The surface this antibody covered in the models was mostly β-sheet: the target's first strand, the neighbouring strands, and a little of the helix beside them. The target was an ACT domain-containing protein from Candidatus Altarchaeota, possibly just one domain of it, and the binder was an Fv with a heavy and a light chain. All structures and outcomes here came from prediction, and none was measured.

This was the target: MKFTAVLKTESGDAQSVSKALQIDNVDMENFSIDTGAEKDTIVTKIEAEKINTLLSSLDDVIKCQMVAEDNIKKMKNSREVNF

And this was the starting antibody: VH: QVQLVQSGAEVKKPGSSVKVSCKASGGNFNNLELGWVRQAPGQGLEWVGSVVPINGKTNYARKFQGRVTITADKSSNIAYMELTSLRFEDTAVYYCARLHDWLEIGNIIIIQHRPPVWGQGTTVTVSS VL: QSALTQPPSASGSPGQSVTISCTGTYNDVVRYVGVSWYQQHAGKVPKLMIFEVNKRPSGVPDRFSGSKSGNTASLTVSGLQAEDEADYYCSSLDVIEPHWVFGGGTKLTVL

Numbering ran sequentially along each chain, with no antibody scheme applied. At the start, heavy CDR-H3 lay along the target's first strand like an extra strand of the sheet. Heavy Asn107, Ile109 and Ile111 made backbone hydrogen bonds with target Lys8, Val6 and Thr4, respectively. The light chain reached across to target residues including Asp34, Glu38 and Val43. Each candidate was compared with the best design up to that point, which I'll call the reference.

We begin with heavy I108V, which ranked about level with the reference. Ile108, in CDR-H3, had packed against target Leu7, while the shorter valine only grazed Ala5, Val6, Leu7 and Leu58. This hydrophobic patch apparently tolerated a slightly smaller branched side chain, but the mutation was not kept.

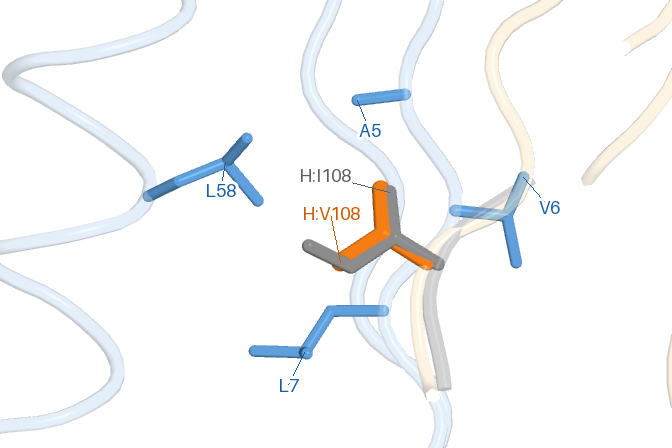
Heavy I108V beside target Ala5, Val6, Leu7 and Leu58, with the old side chain gray, the new one orange and target residues blue, as in all the close-ups. The close-ups each come from a single predicted structure, whose polar contacts are dashed; the text follows the consensus of the predictions, so the two can differ.

With heavy I108Y, predicted binding was far weaker. In place of isoleucine's contact with target Leu7, there was no reliable placement to inspect. My inference is that a large ring with a hydroxyl fitted poorly between the target's strand and helix.

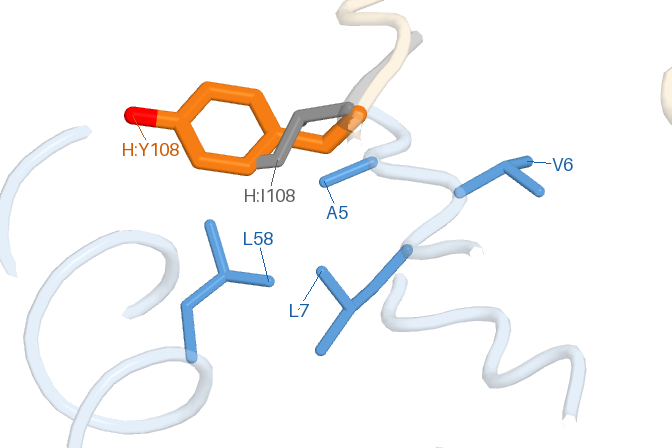
Heavy I108Y with target Ala5, Val6, Leu7 and Leu58.

Heavy P115R left predicted affinity essentially unchanged. Neither residue held a lasting contact with the target from this part of CDR-H3. Elsewhere, light Tyr32 let go of target Glu38, and light Glu52 lost its salt bridge to target Lys2, with no evident net cost. Proline stayed.

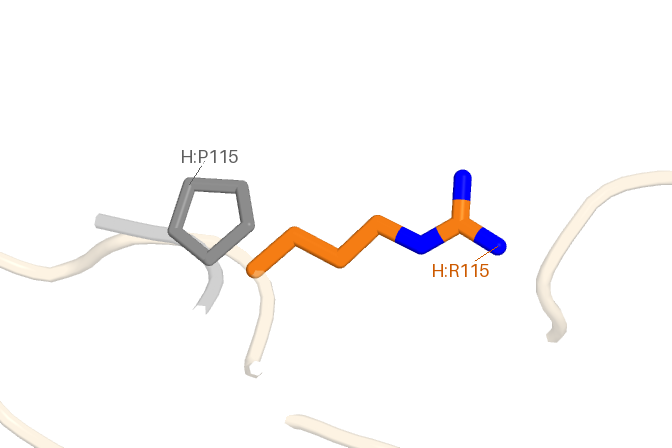
Heavy P115R, with no target residue near enough to be drawn.

The candidate carrying heavy E104H ranked much the same as the reference. Glu104, in CDR-H3, had formed a salt bridge with target Lys8, which histidine only brushed. Heavy Ile109 also lost its packing on that lysine. An exposed charge pair competes with water, which may be why losing it mattered so little. The reference stood.

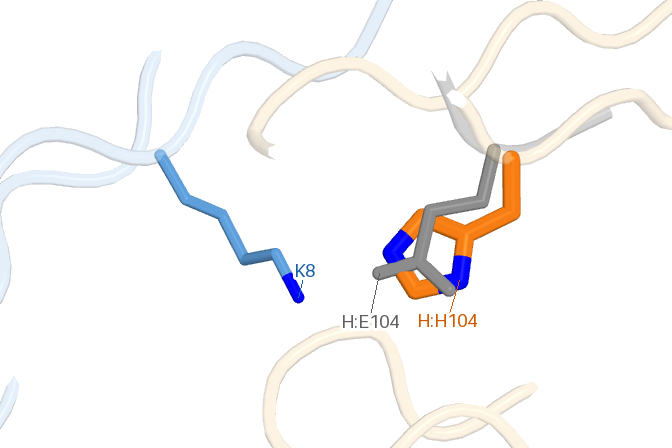
Heavy E104H next to target Lys8.

Predicted affinity fell with heavy I108H. The packing on target Leu7 again gave way to a placement too uncertain to interpret. With valine tolerated and both tyrosine and histidine disfavored, the site seemed to prefer a compact aliphatic group to a ring carrying polar atoms.

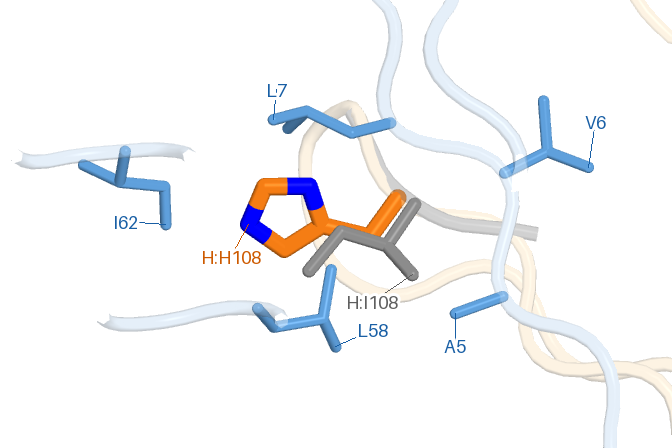
Heavy I108H among target Ala5, Val6, Leu7, Leu58 and Ile62.

Heavy I54R, in CDR-H2, made no real difference to the ranking and was set aside. Neither side chain engaged the target consistently. Some CDR-H3 contacts with target Lys8 and Ala5 dropped out, while light Asp28 gained a backbone hydrogen bond with target Glu38, but the rearrangement brought no advantage.

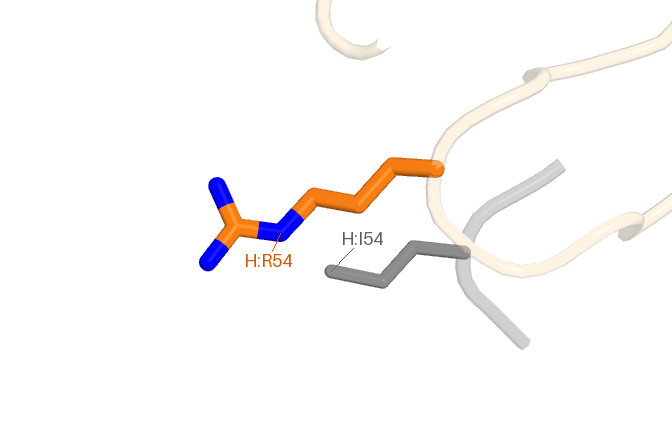
Heavy I54R, with no target residue within drawing range.

For heavy H100M, predicted binding was stronger. Neither histidine nor methionine made a steady target contact from this position near the base of CDR-H3. Elsewhere, light Glu52 lost its salt bridge to target Lys2, and light Asp28 came near the like-charged target Glu38, so the contacts did not explain the gain. Methionine may have supported the loop's shape, though that is a guess. This candidate became the reference.

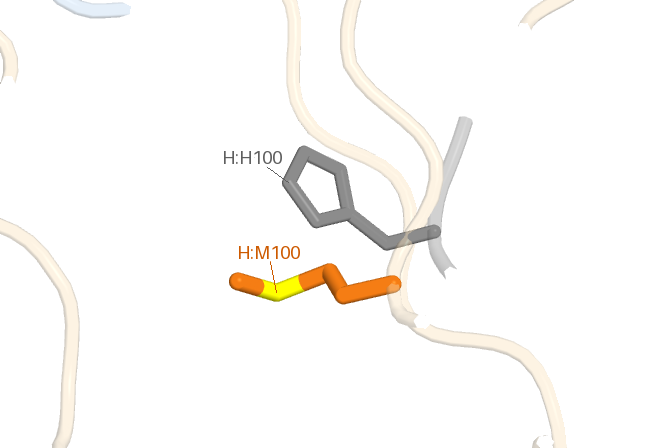
Heavy H100M, with no target residue close enough to show.

Light D28H ranked alongside the new reference. Asp28, in CDR-L1, had rested against target Glu38, putting two negative charges together, and histidine kept the packing without that repulsion. Meanwhile, light Tyr32 traded its contacts with Glu38 for ones with target Gly36 and Lys45. Relieving the charge conflict yielded no net benefit, so aspartate remained.

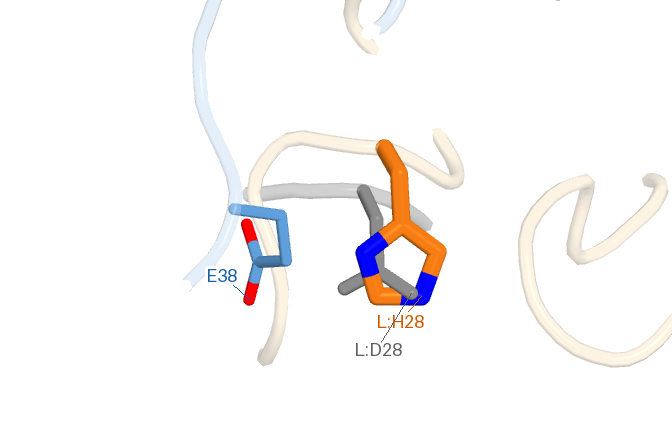
Light D28H beside target Glu38.

Heavy I109F ranked lower. Phenylalanine preserved the backbone pairing with target Val6 and the packing on Lys8, and even added packing on Val6. However, the salt bridge from heavy Glu104 to target Lys8 disappeared, and light Tyr32 switched its hydrogen bond from target Glu38 to Gly36. Similar losses had been tolerated before, so I suspect the ring itself was an awkward fit. Valine and isoleucine are also especially comfortable in an extended strand.

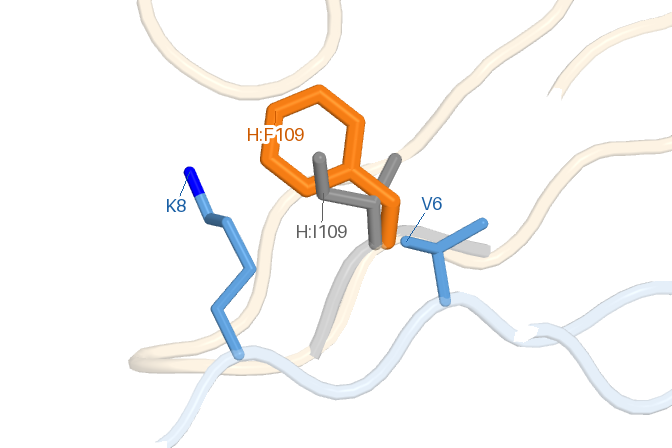
Heavy I109F against target Val6 and Lys8.

With heavy I111S, predicted affinity fell sharply. Serine kept the backbone hydrogen bond with target Thr4 but lost isoleucine's packing on that residue. Heavy His113 picked up some packing there, while light Ile96 lost a backbone hydrogen bond with target Lys8. The strand pairing alone was apparently not enough without a nonpolar side chain lying over it.

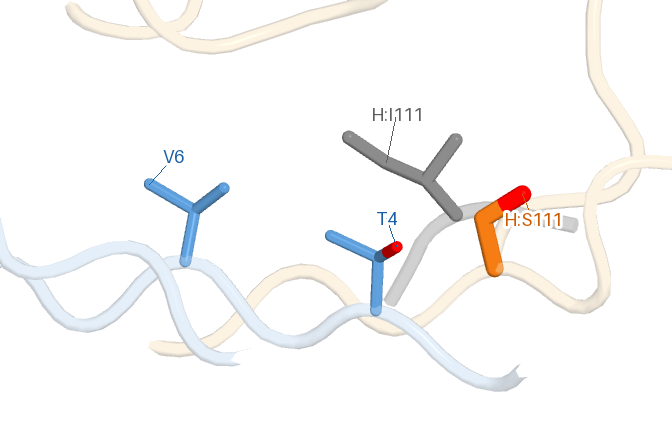
Heavy I111S with target Thr4 and Val6.

Predicted binding was weaker for heavy I111T as well, though less drastically. Again the backbone bond to target Thr4 survived and the packing did not, and heavy Ile110 also lost its contact with target Ala5. Threonine has isoleucine's β-branch but is smaller and more polar. The order of isoleucine, then threonine, then serine suggested that nonpolar bulk mattered here, perhaps along with a preference for strand geometry.

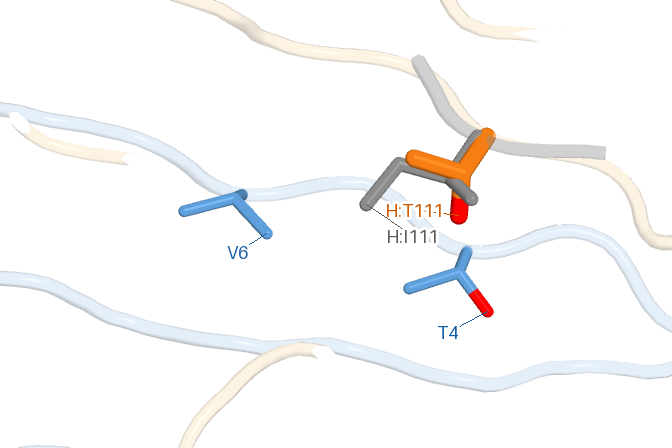
Heavy I111T with target Thr4 and Val6.

Light I96L, in CDR-L3, held about the same rank. Leucine packed on target Glu38 and Thr41 as isoleucine had, although the backbone hydrogen bond with target Lys8 was gone. Either isomer seemed able to cover this spot, and isoleucine was retained.

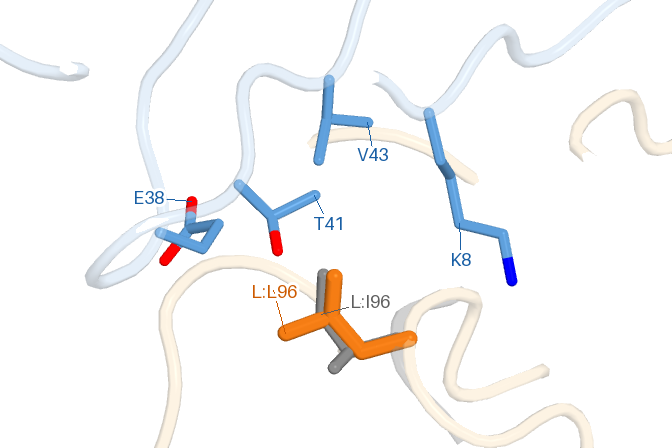
Light I96L among target Lys8, Glu38, Thr41 and Val43.

Heavy N107V lowered predicted affinity. Asparagine had held the backbone of target Lys8 with both its own backbone and its side chain. Valine, having no polar side-chain atoms, kept only the backbone pairing, and neighbouring heavy Ile108 lost its packing on target Leu7. The amide probably helped fasten this end of the paired strand.

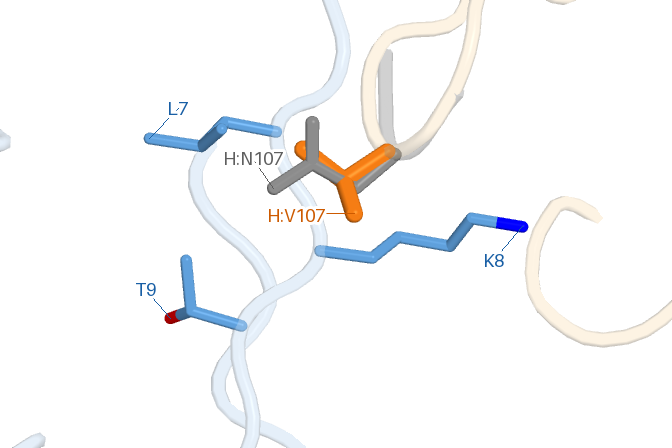
Heavy N107V alongside target Leu7, Lys8 and Thr9.

The candidate with light Y32Q ranked higher. Tyr32, in CDR-L1, had hydrogen-bonded to target Glu38 and packed on Glu38 and Val43. Glutamine retained only a backbone hydrogen bond with target Lys45. Light Arg31 also released target Asp34 and Thr35, and light Asp28 stopped packing on Glu38.

Over on the heavy chain, though, His113 gained a backbone pairing with target Lys2 and packed on Lys2 and Phe3. Removing the bulky ring may have let the antibody settle so that CDR-H3 paired further along the strand. The mutation joined heavy H100M in the reference.

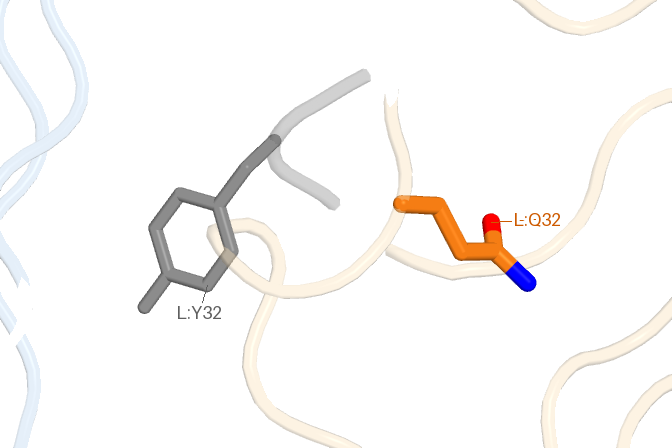
Light Y32Q, with the old binder laid onto the new pose and no target residue near enough to be drawn.

Light P98L produced no appreciable change in predicted binding. This CDR-L3 proline had only skimmed target Lys8, and leucine found no consistent contact at all. Little seemed to depend on that slight touch, and the reference stayed as it was.

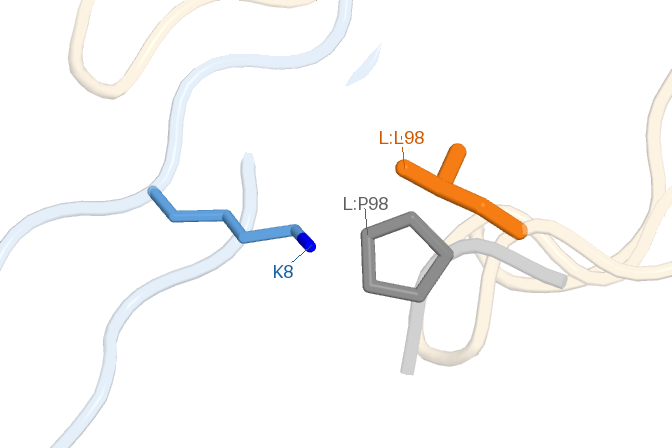
Light P98L near target Lys8.

Predicted affinity rose with heavy Q112E. Glutamine had packed on target Met1 and Phe3, and glutamate kept just the Phe3 contact. A negative charge might suit the neighbourhood of the target's amino terminus and Lys2, but no new salt bridge appeared, so the contacts left the gain unexplained. This mutation was carried forward too.

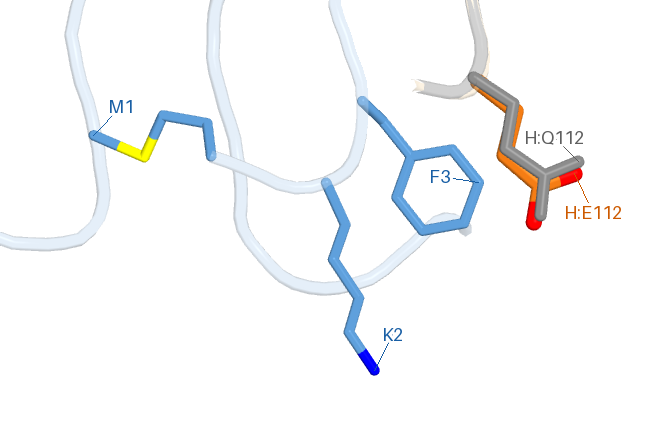
Heavy Q112E beside target Met1, Lys2 and Phe3.

Light P98V ranked on a par with that reference. Valine, like proline, made only glancing contact with target Lys8, while light Ile96 lost its backbone hydrogen bond with Lys8 and its packing on target Val43. Neither aliphatic replacement offered anything over proline, which stayed.

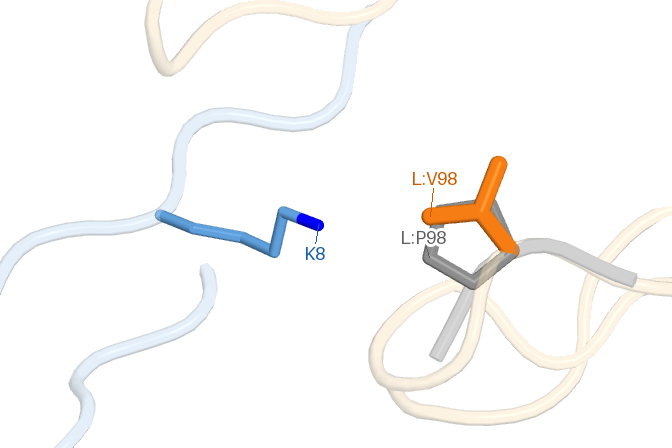
Light P98V near target Lys8.

With heavy N30S, in CDR-H1, predicted affinity held steady. Neither asparagine nor serine had a persistent target contact, so this looked like an exchange of small polar residues outside the interface. It was not adopted.

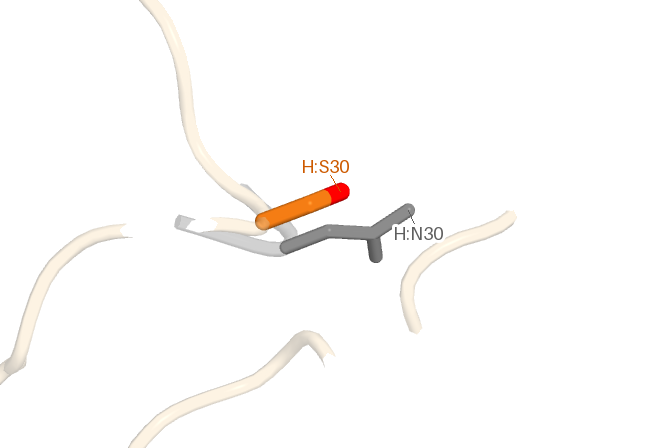
Heavy N30S, with no target residue close enough to appear.

The best design overall therefore carried heavy H100M/Q112E and light Y32Q. It ranked far higher than the starting antibody, although its predicted interface was only moderately confident.

Here was its sequence: VH: QVQLVQSGAEVKKPGSSVKVSCKASGGNFNNLELGWVRQAPGQGLEWVGSVVPINGKTNYARKFQGRVTITADKSSNIAYMELTSLRFEDTAVYYCARLMDWLEIGNIIIIEHRPPVWGQGTTVTVSS VL: QSALTQPPSASGSPGQSVTISCTGTYNDVVRQVGVSWYQQHAGKVPKLMIFEVNKRPSGVPDRFSGSKSGNTASLTVSGLQAEDEADYYCSSLDVIEPHWVFGGGTKLTVL

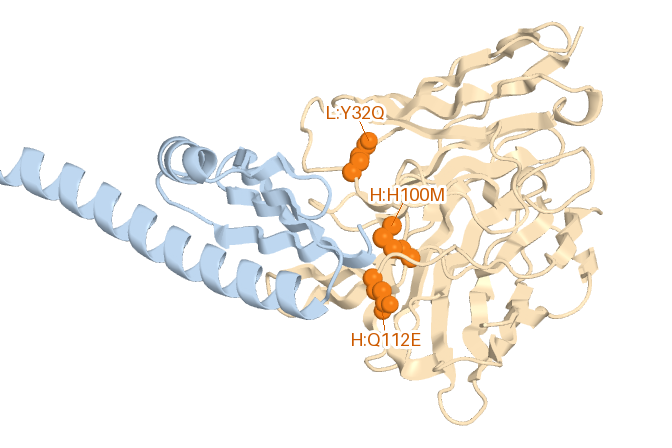
The whole final complex, with the target pale blue, the binder pale orange and the side chains that differ from the start shown as orange spheres.

So what did this target want from a binder? Above all, the predictions favored a partner for its first strand, with heavy Asn107, Ile109, Ile111 and His113 pairing through their backbones with target Lys8, Val6, Thr4 and Lys2. Along that stretch of heavy chain, they favored a hydrogen-bonding amide at 107, a compact aliphatic residue at 108 facing target Leu7 and Leu58, and isoleucine at 109 and 111. Glutamate was preferred at heavy 112, against target Phe3, and methionine at heavy 100, both for uncertain reasons.

The light chain covered the adjoining sheet, with Val30, Val33, Val95 and Ile96 supplying nonpolar contacts and Arg31 ending up paired with target Glu38. Of these positions only 96 was varied, and leucine served about as well. At light 32, the predictions favored glutamine over tyrosine, despite the ring's more extensive contacts.

Removing a salt bridge or a like-charge pairing at the margins made little difference. What the predictions counselled against was disturbing the heavy chain's paired strand: rings at 108 or 109, small polar residues at 111, or the loss of the side-chain hydrogen bond at 107.